# Substitutions in a nanobody against protocadherin gamma-A9

Our target is a cadherin domain of human protocadherin gamma-A9: AQRIYRVKVLENVPPGTWLLTATASDLDEGINGKVAYKFWKINEKQSLLFQLNENTGEISTAKSLDYEECSFYEMEIQAEDGGGLKGWTKVLISVEDVNDNRPEV

Our starting nanobody, numbered sequentially along its chain, is: QVQLQESGGGLVQAGGSLRLSCTTSGFTSDDGELSWFRQAPGEEREFVGRISFSDGITRYADSVKGRFTISRDNAKNTFYLQMNSLKTEDTAVYYCAAQDEFNAYLYWGQGTQVTVSS

A model of the two together, with the target as the first chain:
């Protein structure tokens, strides 16, 4: 069965906040050697909010998240080794609300 | 309890160098990362660079790549940000932050001011 990454993130984290690092063995045990990572299923709006390092598998925020716009993201990433062997996994990101709407003092 | 404390900030002329330190305590994860962020007045916090606890691999924002270097002293639980060829736009409060993988709760330091004069 494909491994699923699950991450919680507060909406107010700054852009560039680390979420997870995918590893090739998590996507497919047969993948080895030098690996390239890419988003496989991601919509255009999601691609503006998250970034993936194709060499390391690191996923981070690219822009501040807004819980009121969207509190949950689902995407797939692909890893491919030098021999063309491919693996996929799913990433689920839950955005947590930050209550910063305090009354005026 | 997890605590981070930055030090080493100050006033420096453009073109100069400065080394910041981040001392950590209470954080025992081998799967985490330590990040440096900075914030100028009226701006949101900006990513500067990050180092992995497990393998020491670093990553930098494009604006500082080639000028800034992150390192770790495991014996002292201390992380460093070496800043070279400083520019006036590097003026900001610099923060270190630590986190575990899959947990977006960041443990923040209080920040240290860096001021680069022309």
């Amino acid at each position: 069965a494909q491994r699923i990454y699950r991450v919680k993130v507060l909406e107010n984290v700054p852009p560039g906040t680390w979420l997870l690092t995918a590893t090739a063995s998590d996507l497919d045990e047969g993948i080895n050697g030098k690996v390239a990572y890419k988003f496989w299923k991601i919509n255009e709006k999601q691609s503006l909010l998250f970034q993936l390092n194709e060499n390391t598998g690191e996923i981070s925020t690219a822009k501040s998240l807004d819980y009121e716009e969207c509190s949950f993201y689902e995407m797939e990433i692909q890893a491919e080794d030098g021999g063309g062997l491919k693996g996929w996994t799913k990433v689920l990101i839950s955005v947590e609300d930050v209550n910063d709407n305090r009354p005026e003092v | 309890q997890v605590q981070l404390q930055e030090s080493g900030g100050g006033l420096v002329q453009a073109g100069g160098s400065l080394r910041l330190s981040c001392t950590t305590s209470g954080f025992t994860s081998d799967d985490g990362e330590l990040s440096w962020f900075r914030q100028a007045p009226g701006e949101e916090r900006e990513f500067v660079g990050r180092i992995s606890f497990s393998d020491g691999i670093t990553r930098y924002a494009d604006s500082v790549k080639g000028r800034f270097t992150i390192s770790r002293d495991n014996a002292k639980n201390t992380f460093y940000l070496q800043m070279n060829s400083l520019k006036t736009e590097d003026t900001a409060v610099y923060y270190c932050a630590a986190q575990d993988e899959f947990n977006a709760y960041l443990y923040w330091g209080q920040g240290t001011q860096v001021t680069v004069s022309s």

All the structures and binding effects here are computed predictions, not measurements.

## Step 1: A to L at position 104

We begin in the binder's CDR3, with A to L at position 104. The alanine rests against target V9 and shares a backbone hydrogen bond with target K8.

The variant is predicted to preserve affinity. Leucine touches target K8 and L10 instead, while binder F102 loses contact with target Y5 and L20, so the gains and losses may cancel. The starting design remains the parent, the best so far on which we build.

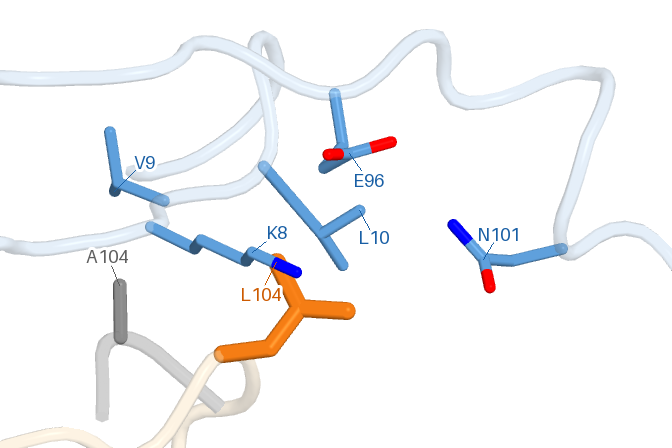
A to L at position 104, with the old side chain in gray, the new one in orange, and target residues including K8, V9 and L10 in blue. Only one of the repeated predictions is pictured each time, with dashes for its possible hydrogen bonds; only those that persist from model to model count as bonds in the text.

## Step 2: S to H at position 52

Now take S to H at position 52, in CDR2. The serine has no lasting contact with the target.

This substitution is a predicted gain for binding. Histidine lies against target W18, which suggests that a ring can span a gap that serine cannot. Elsewhere, binder F102 picks up target V7, and binder R45 lets go of target P14. We carry H52 forward.

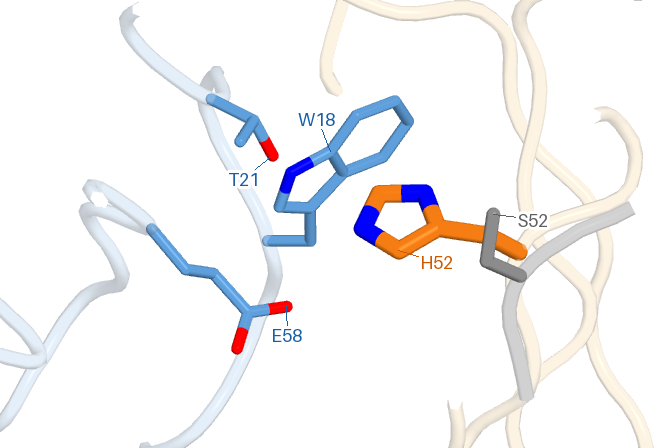
S to H at position 52, with target W18, T21 and E58.

## Step 3: F to D at position 102

Back in CDR3, we have F to D at position 102. The phenylalanine sits against target Y5, V7 and L20, and its backbone pairs with those of target K8 and L19.

Swap in aspartate and the binder is predicted to end up far weaker. D102 holds no steady contact, its neighbor E101 loses target L20 and T21, and binder H52 loses target W18. A short, charged side chain probably suits this hydrophobic patch poorly. We keep the parent.

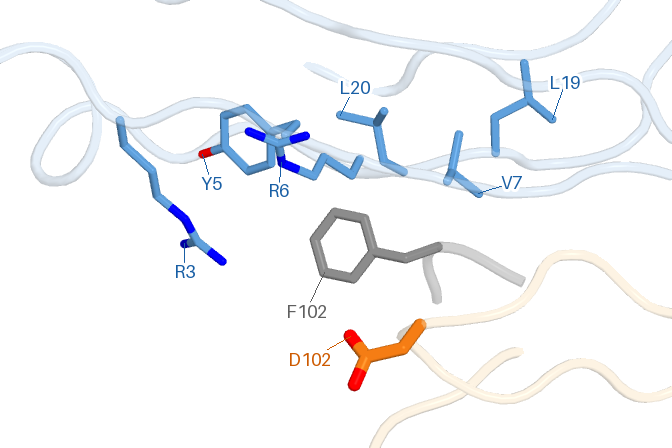
F to D at position 102, with target Y5, V7, L19 and L20.

## Step 4: R to M at position 50, F to W at position 102

This step pairs R to M at position 50 with F to W at position 102. The CDR2 arginine lies on target W18, hydrogen-bonds to the backbone of target G16 and forms a salt bridge with target E58. The phenylalanine occupies the patch we just saw.

The prediction marks this variant as sharply affinity-lowering, with no reliable bound arrangement. Methionine cannot replace arginine's polar contacts, and tryptophan may be too bulky, but we cannot separate the two effects. Neither is kept.

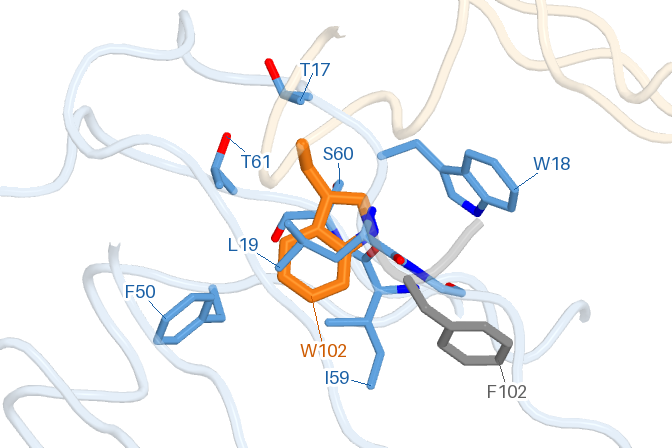
F to W at position 102, overlaid on the parent's pose, with target W18, L19 and L20.

## Step 5: E to W at position 101

Next comes E to W at position 101, in CDR3. The glutamate touches target W18 and L20 and hydrogen-bonds to the backbone of target T21.

The substitution is a large computed loss for binding, and the binder can no longer be placed with confidence. Tryptophan lacks the carboxylate that likely accepts that hydrogen bond, and it may crowd the site as well. E101 stays.

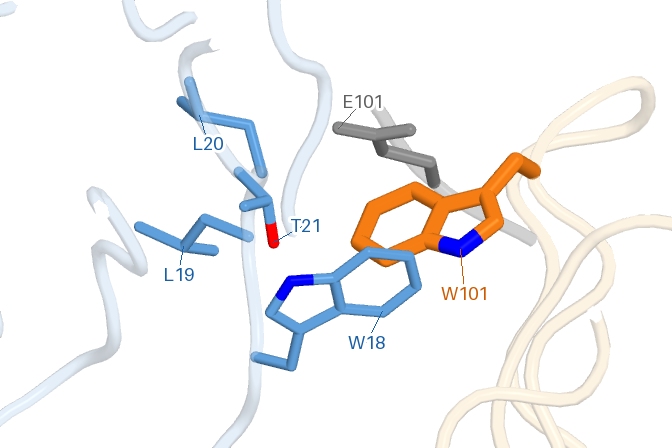
E to W at position 101, overlaid on the parent's pose, with target W18, L20 and T21.

## Step 6: R to Q at position 50, H to W at position 52

Consider two CDR2 substitutions, R to Q at position 50 and H to W at position 52. Both old residues touch target W18, and the arginine also engages target G16 and E58.

Put these in and we expect a much weaker binder. No dependable pose emerges. Glutamine may lack the reach and charge needed, or tryptophan may overfill the space beside target W18. The parent stands.

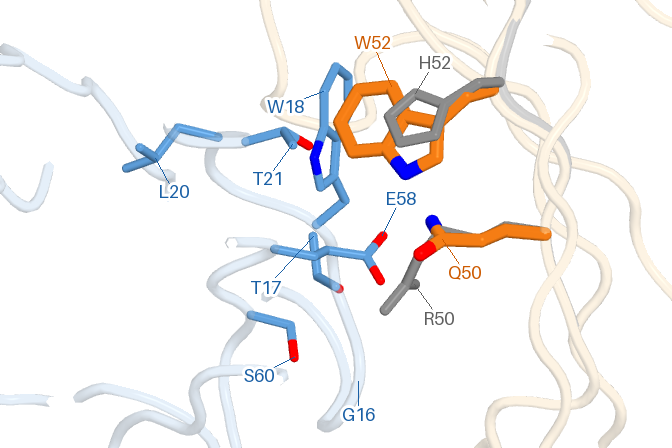
R to Q at position 50 and H to W at position 52, overlaid on the parent's pose, with target G16, W18 and E58.

## Step 7: D to G at position 31

We move to CDR1 for D to G at position 31. The aspartate only grazes target W18.

This variant is predicted to lower affinity greatly. Glycine is just as peripheral, yet binder E101 loses target L20 and T21, and binder F102 loses target V7. The contacts at position 31 don't explain that; perhaps a more flexible CDR1 gives CDR3 less support. We retain D31.

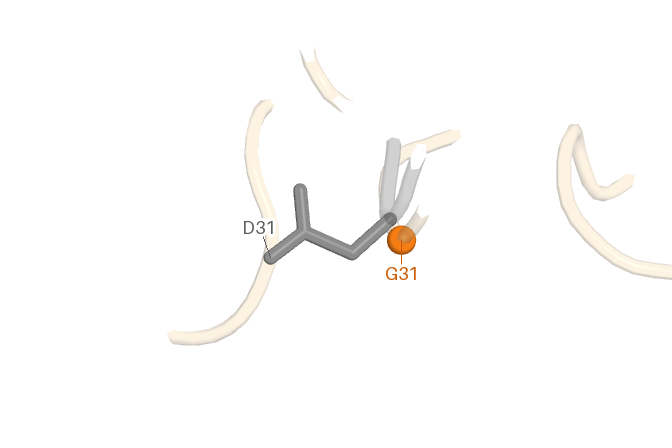
D to G at position 31, with no target residue near enough to draw.

## Step 8: R to Q at position 59, Y to I at position 105

Here we combine R to Q at position 59, in CDR2, with Y to I at position 105, in CDR3. The arginine touches target T56 and forms a salt bridge with target E58, while the tyrosine leans on target L10.

The pair is a heavy loss for predicted binding, and the pose becomes uncertain. Losing the salt bridge, the aromatic ring or both could be responsible. We stay with the parent.

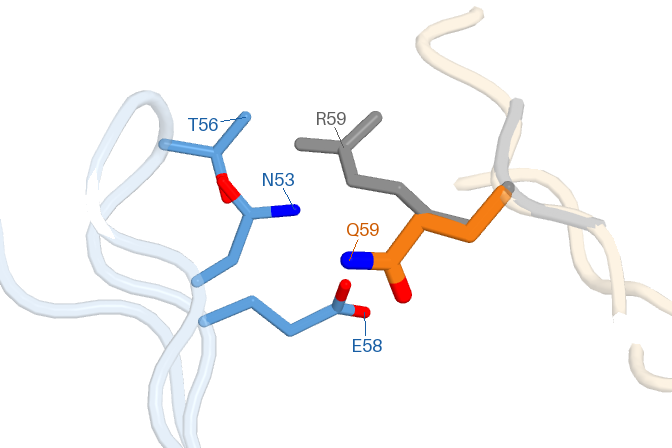
R to Q at position 59, overlaid on the parent's pose, with target N53, T56 and E58.

## Step 9: D to K at position 100, Y to F at position 105

Within CDR3, take D to K at position 100 together with Y to F at position 105. The aspartate just brushes target W18, and the tyrosine rests on target L10.

Swap in both and the modelled binder ends up stronger. K100 remains marginal, F105 keeps target L10, and framework E44 of the binder gains target P15. The charge reversal may suit the acidic target, or a ring without its hydroxyl may suit the leucine, but the contacts don't settle it. Both substitutions enter the parent.

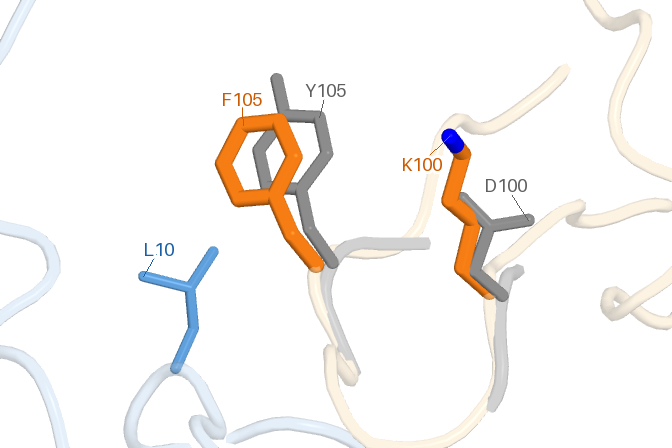
D to K at position 100 and Y to F at position 105, with target L10.

## Step 10: E to V at position 101, A to I at position 104

Now we have E to V at position 101 and A to I at position 104. The glutamate contacts target W18, L20 and T21. The alanine touches target V9 and, in this parent, makes backbone hydrogen bonds to target K8 and L10.

The variant is computed to be strongly affinity-lowering, with no trustworthy pose. Valine's side chain cannot hydrogen-bond, and isoleucine's branching close to the main chain may disturb the backbone pairing. Either could matter, and we keep neither.

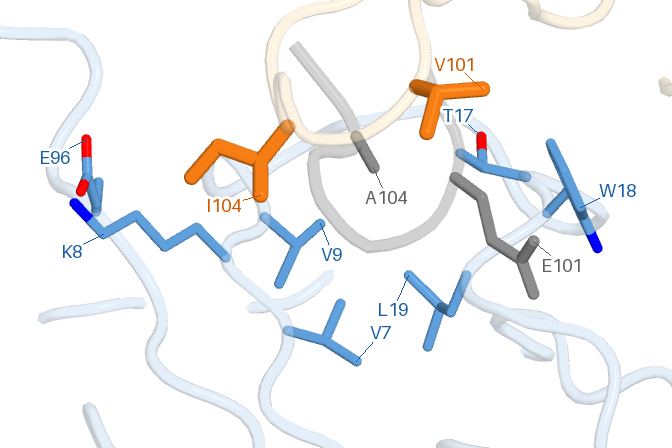
E to V at position 101 and A to I at position 104, overlaid on the parent's pose, with target K8, V9 and W18.

## Step 11: G to W at position 32

In CDR1, we come to G to W at position 32. The glycine scarcely reaches target W18.

The substitution is binding-neutral in the prediction. For all its size, tryptophan finds no stable partner on the target, so it probably points away from the interface. The parent is unchanged.

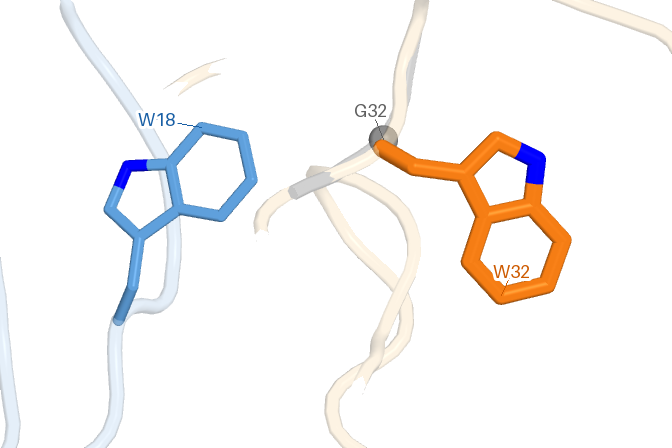
G to W at position 32, with target W18.

## Step 12: F to S at position 102

Next is F to S at position 102. In this parent, phenylalanine touches target Y5 and L20 and pairs with the backbone at target K8 and L19.

With serine in place, the binder is expected to end up weaker. S102 touches target V7 and keeps the bond to K8, but the other contacts go, as does the bond from binder E101 to target T21. Serine is probably too small to cover the patch. F102 stays.

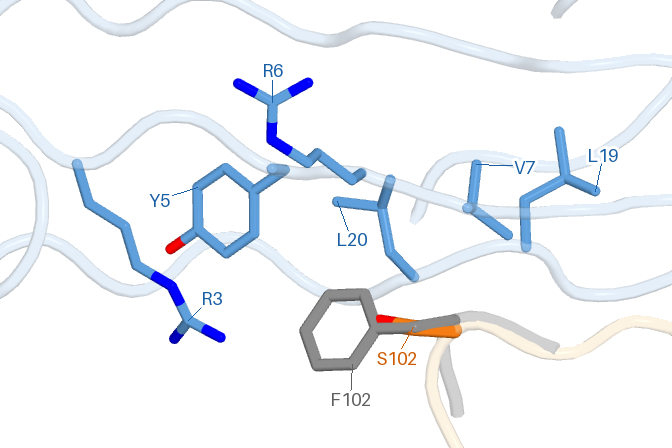
F to S at position 102, with target Y5, V7, L19 and L20.

## Step 13: H to F at position 52

We return to CDR2 with H to F at position 52. The histidine lies on target W18 and here also hydrogen-bonds to target E58.

This is a gain for modelled binding. Phenylalanine gives up the hydrogen bond and presses against both residues. Binder L106 gains target V13, while binder R59 loses target T56. A larger, nonpolar ring beside target W18 seems worth more than the polar contact. F52 goes into the parent.

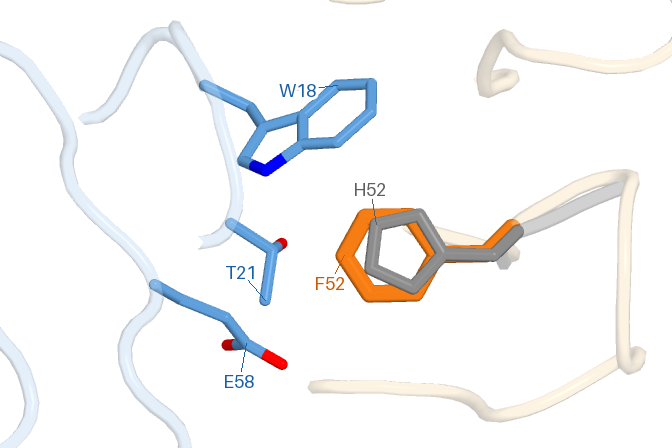
H to F at position 52, with target W18, T21 and E58.

## Step 14: R to Q at position 50, F to Y at position 105

This step joins R to Q at position 50 with F to Y at position 105. The arginine engages target G16 and W18, and the phenylalanine now touches target K8, V9, L10 and E96.

The variant is predicted to lower affinity steeply, and its placement is unresolved. Earlier parents accommodated Y105, so suspicion falls on losing the arginine, though no step tests that alone. We keep the parent.

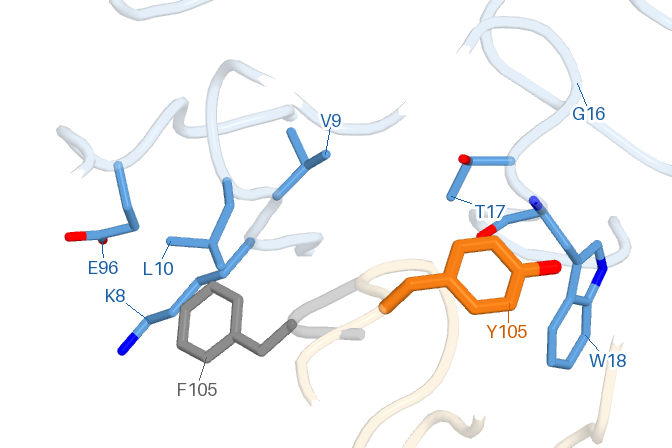
F to Y at position 105, overlaid on the parent's pose, with target K8, V9, L10 and E96.

## Step 15: F to V at position 102

Now consider F to V at position 102. The ring covers target Y5, V7 and L20, with the backbone bonded to target K8 and L19.

Bring in valine and the computed binder ends up far weaker. V102 touches only target W18, and binder E101 loses target W18, L20 and T21. Hydrophobicity alone is apparently not enough; the ring's size and shape may hold this stretch of CDR3 in position. The parent stands.

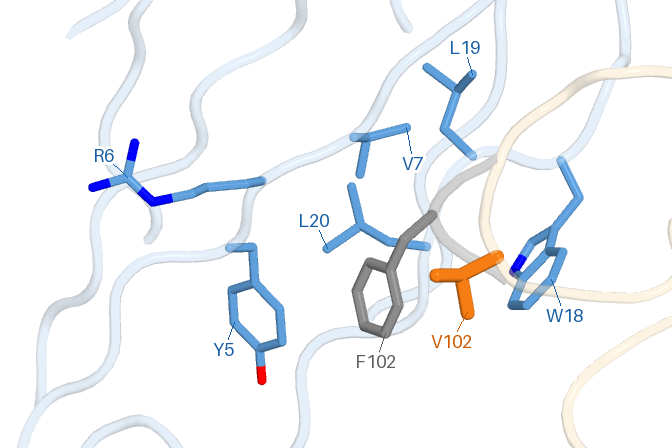
F to V at position 102, with target Y5, V7, W18 and L20.

## Step 16: F to Y at position 52

With F to Y at position 52, we add a hydroxyl to the ring that meets target W18 and E58.

The prediction labels this variant severely affinity-lowering and offers no convincing pose. Since histidine and phenylalanine both fit, the extra length may cause a clash, or the hydroxyl may be buried without a partner. We have no contacts to confirm either, and F52 remains.

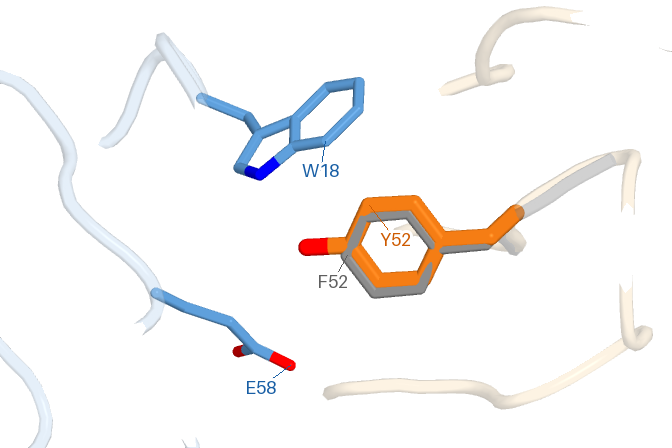
F to Y at position 52, overlaid on the parent's pose, with target W18 and E58.

## Step 17: A to D at position 104

Take A to D at position 104. The alanine sits against target V9, between backbone bonds to target K8 and L10.

The substitution is a major predicted loss for binding, leaving no well-defined complex. Leucine was tolerated in the starting design, so the likely problem is charge more than size: aspartate would have to shed water beside a nonpolar side chain. We keep A104.

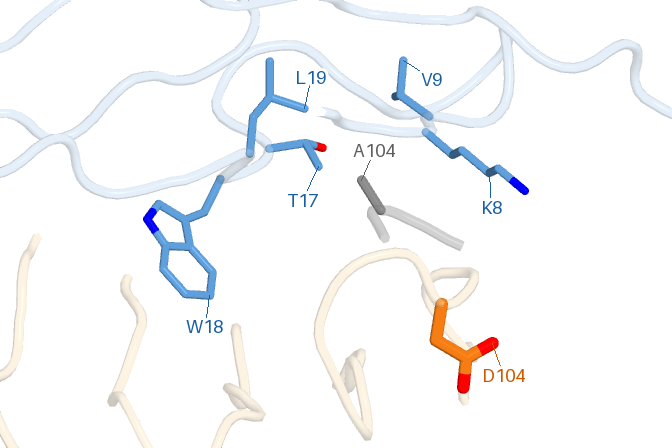
A to D at position 104, overlaid on the parent's pose, with target K8, V9 and L19.

## Step 18: Q to T at position 99

Near the start of CDR3, we have Q to T at position 99. The glutamine lies against target W18 and hydrogen-bonds to its backbone.

Swap in threonine and the binder is predicted to be much weaker, with no credible bound geometry. Threonine is polar too, but probably too short to make that bond. Q99 stays.

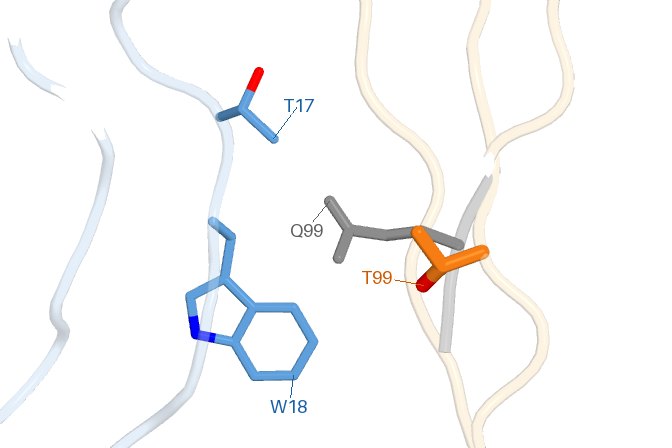
Q to T at position 99, overlaid on the parent's pose, with target T17 and W18.

## The substitutions together

The best design carries S to F at position 52, reached by way of histidine, along with D to K at position 100 and Y to F at position 105. It is predicted to bind far better than the start, and its interface is modelled with confidence.

Its sequence is: QVQLQESGGGLVQAGGSLRLSCTTSGFTSDDGELSWFRQAPGEEREFVGRIFFSDGITRYADSVKGRFTISRDNAKNTFYLQMNSLKTEDTAVYYCAAQKEFNAFLYWGQGTQVTVSS

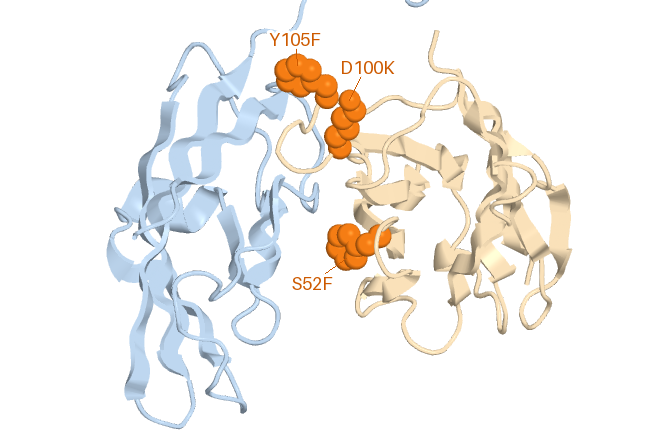
The final complex, with the target in pale blue, the binder in pale orange and the side chains that differ from the start as orange spheres.

So what does this target want? Around target W18, the predictions favor a nonpolar ring at binder position 52, with phenylalanine the best tried. They also favor long polar side chains that reach the target's backbone: binder Q99, E101 and probably R50. Binder R59 supplies a salt bridge to target E58, although both arginines were changed only alongside other residues.

Along CDR3, the predictions favor phenylalanine at 102 against target Y5, V7 and L20, an uncharged residue such as alanine at 104, and probably an aromatic ring at 105 beside target L10. Binder K100 and F105 are supported only as a pair. The binder's framework residues F37, R45 and W108 gather around target P14 but remain untested.

The predictions argue against aspartate at binder positions 102 and 104, small side chains at 102, tryptophan at 101, threonine at 99 and tyrosine at 52. They also disfavor glycine at 31, even though that position hardly meets the target.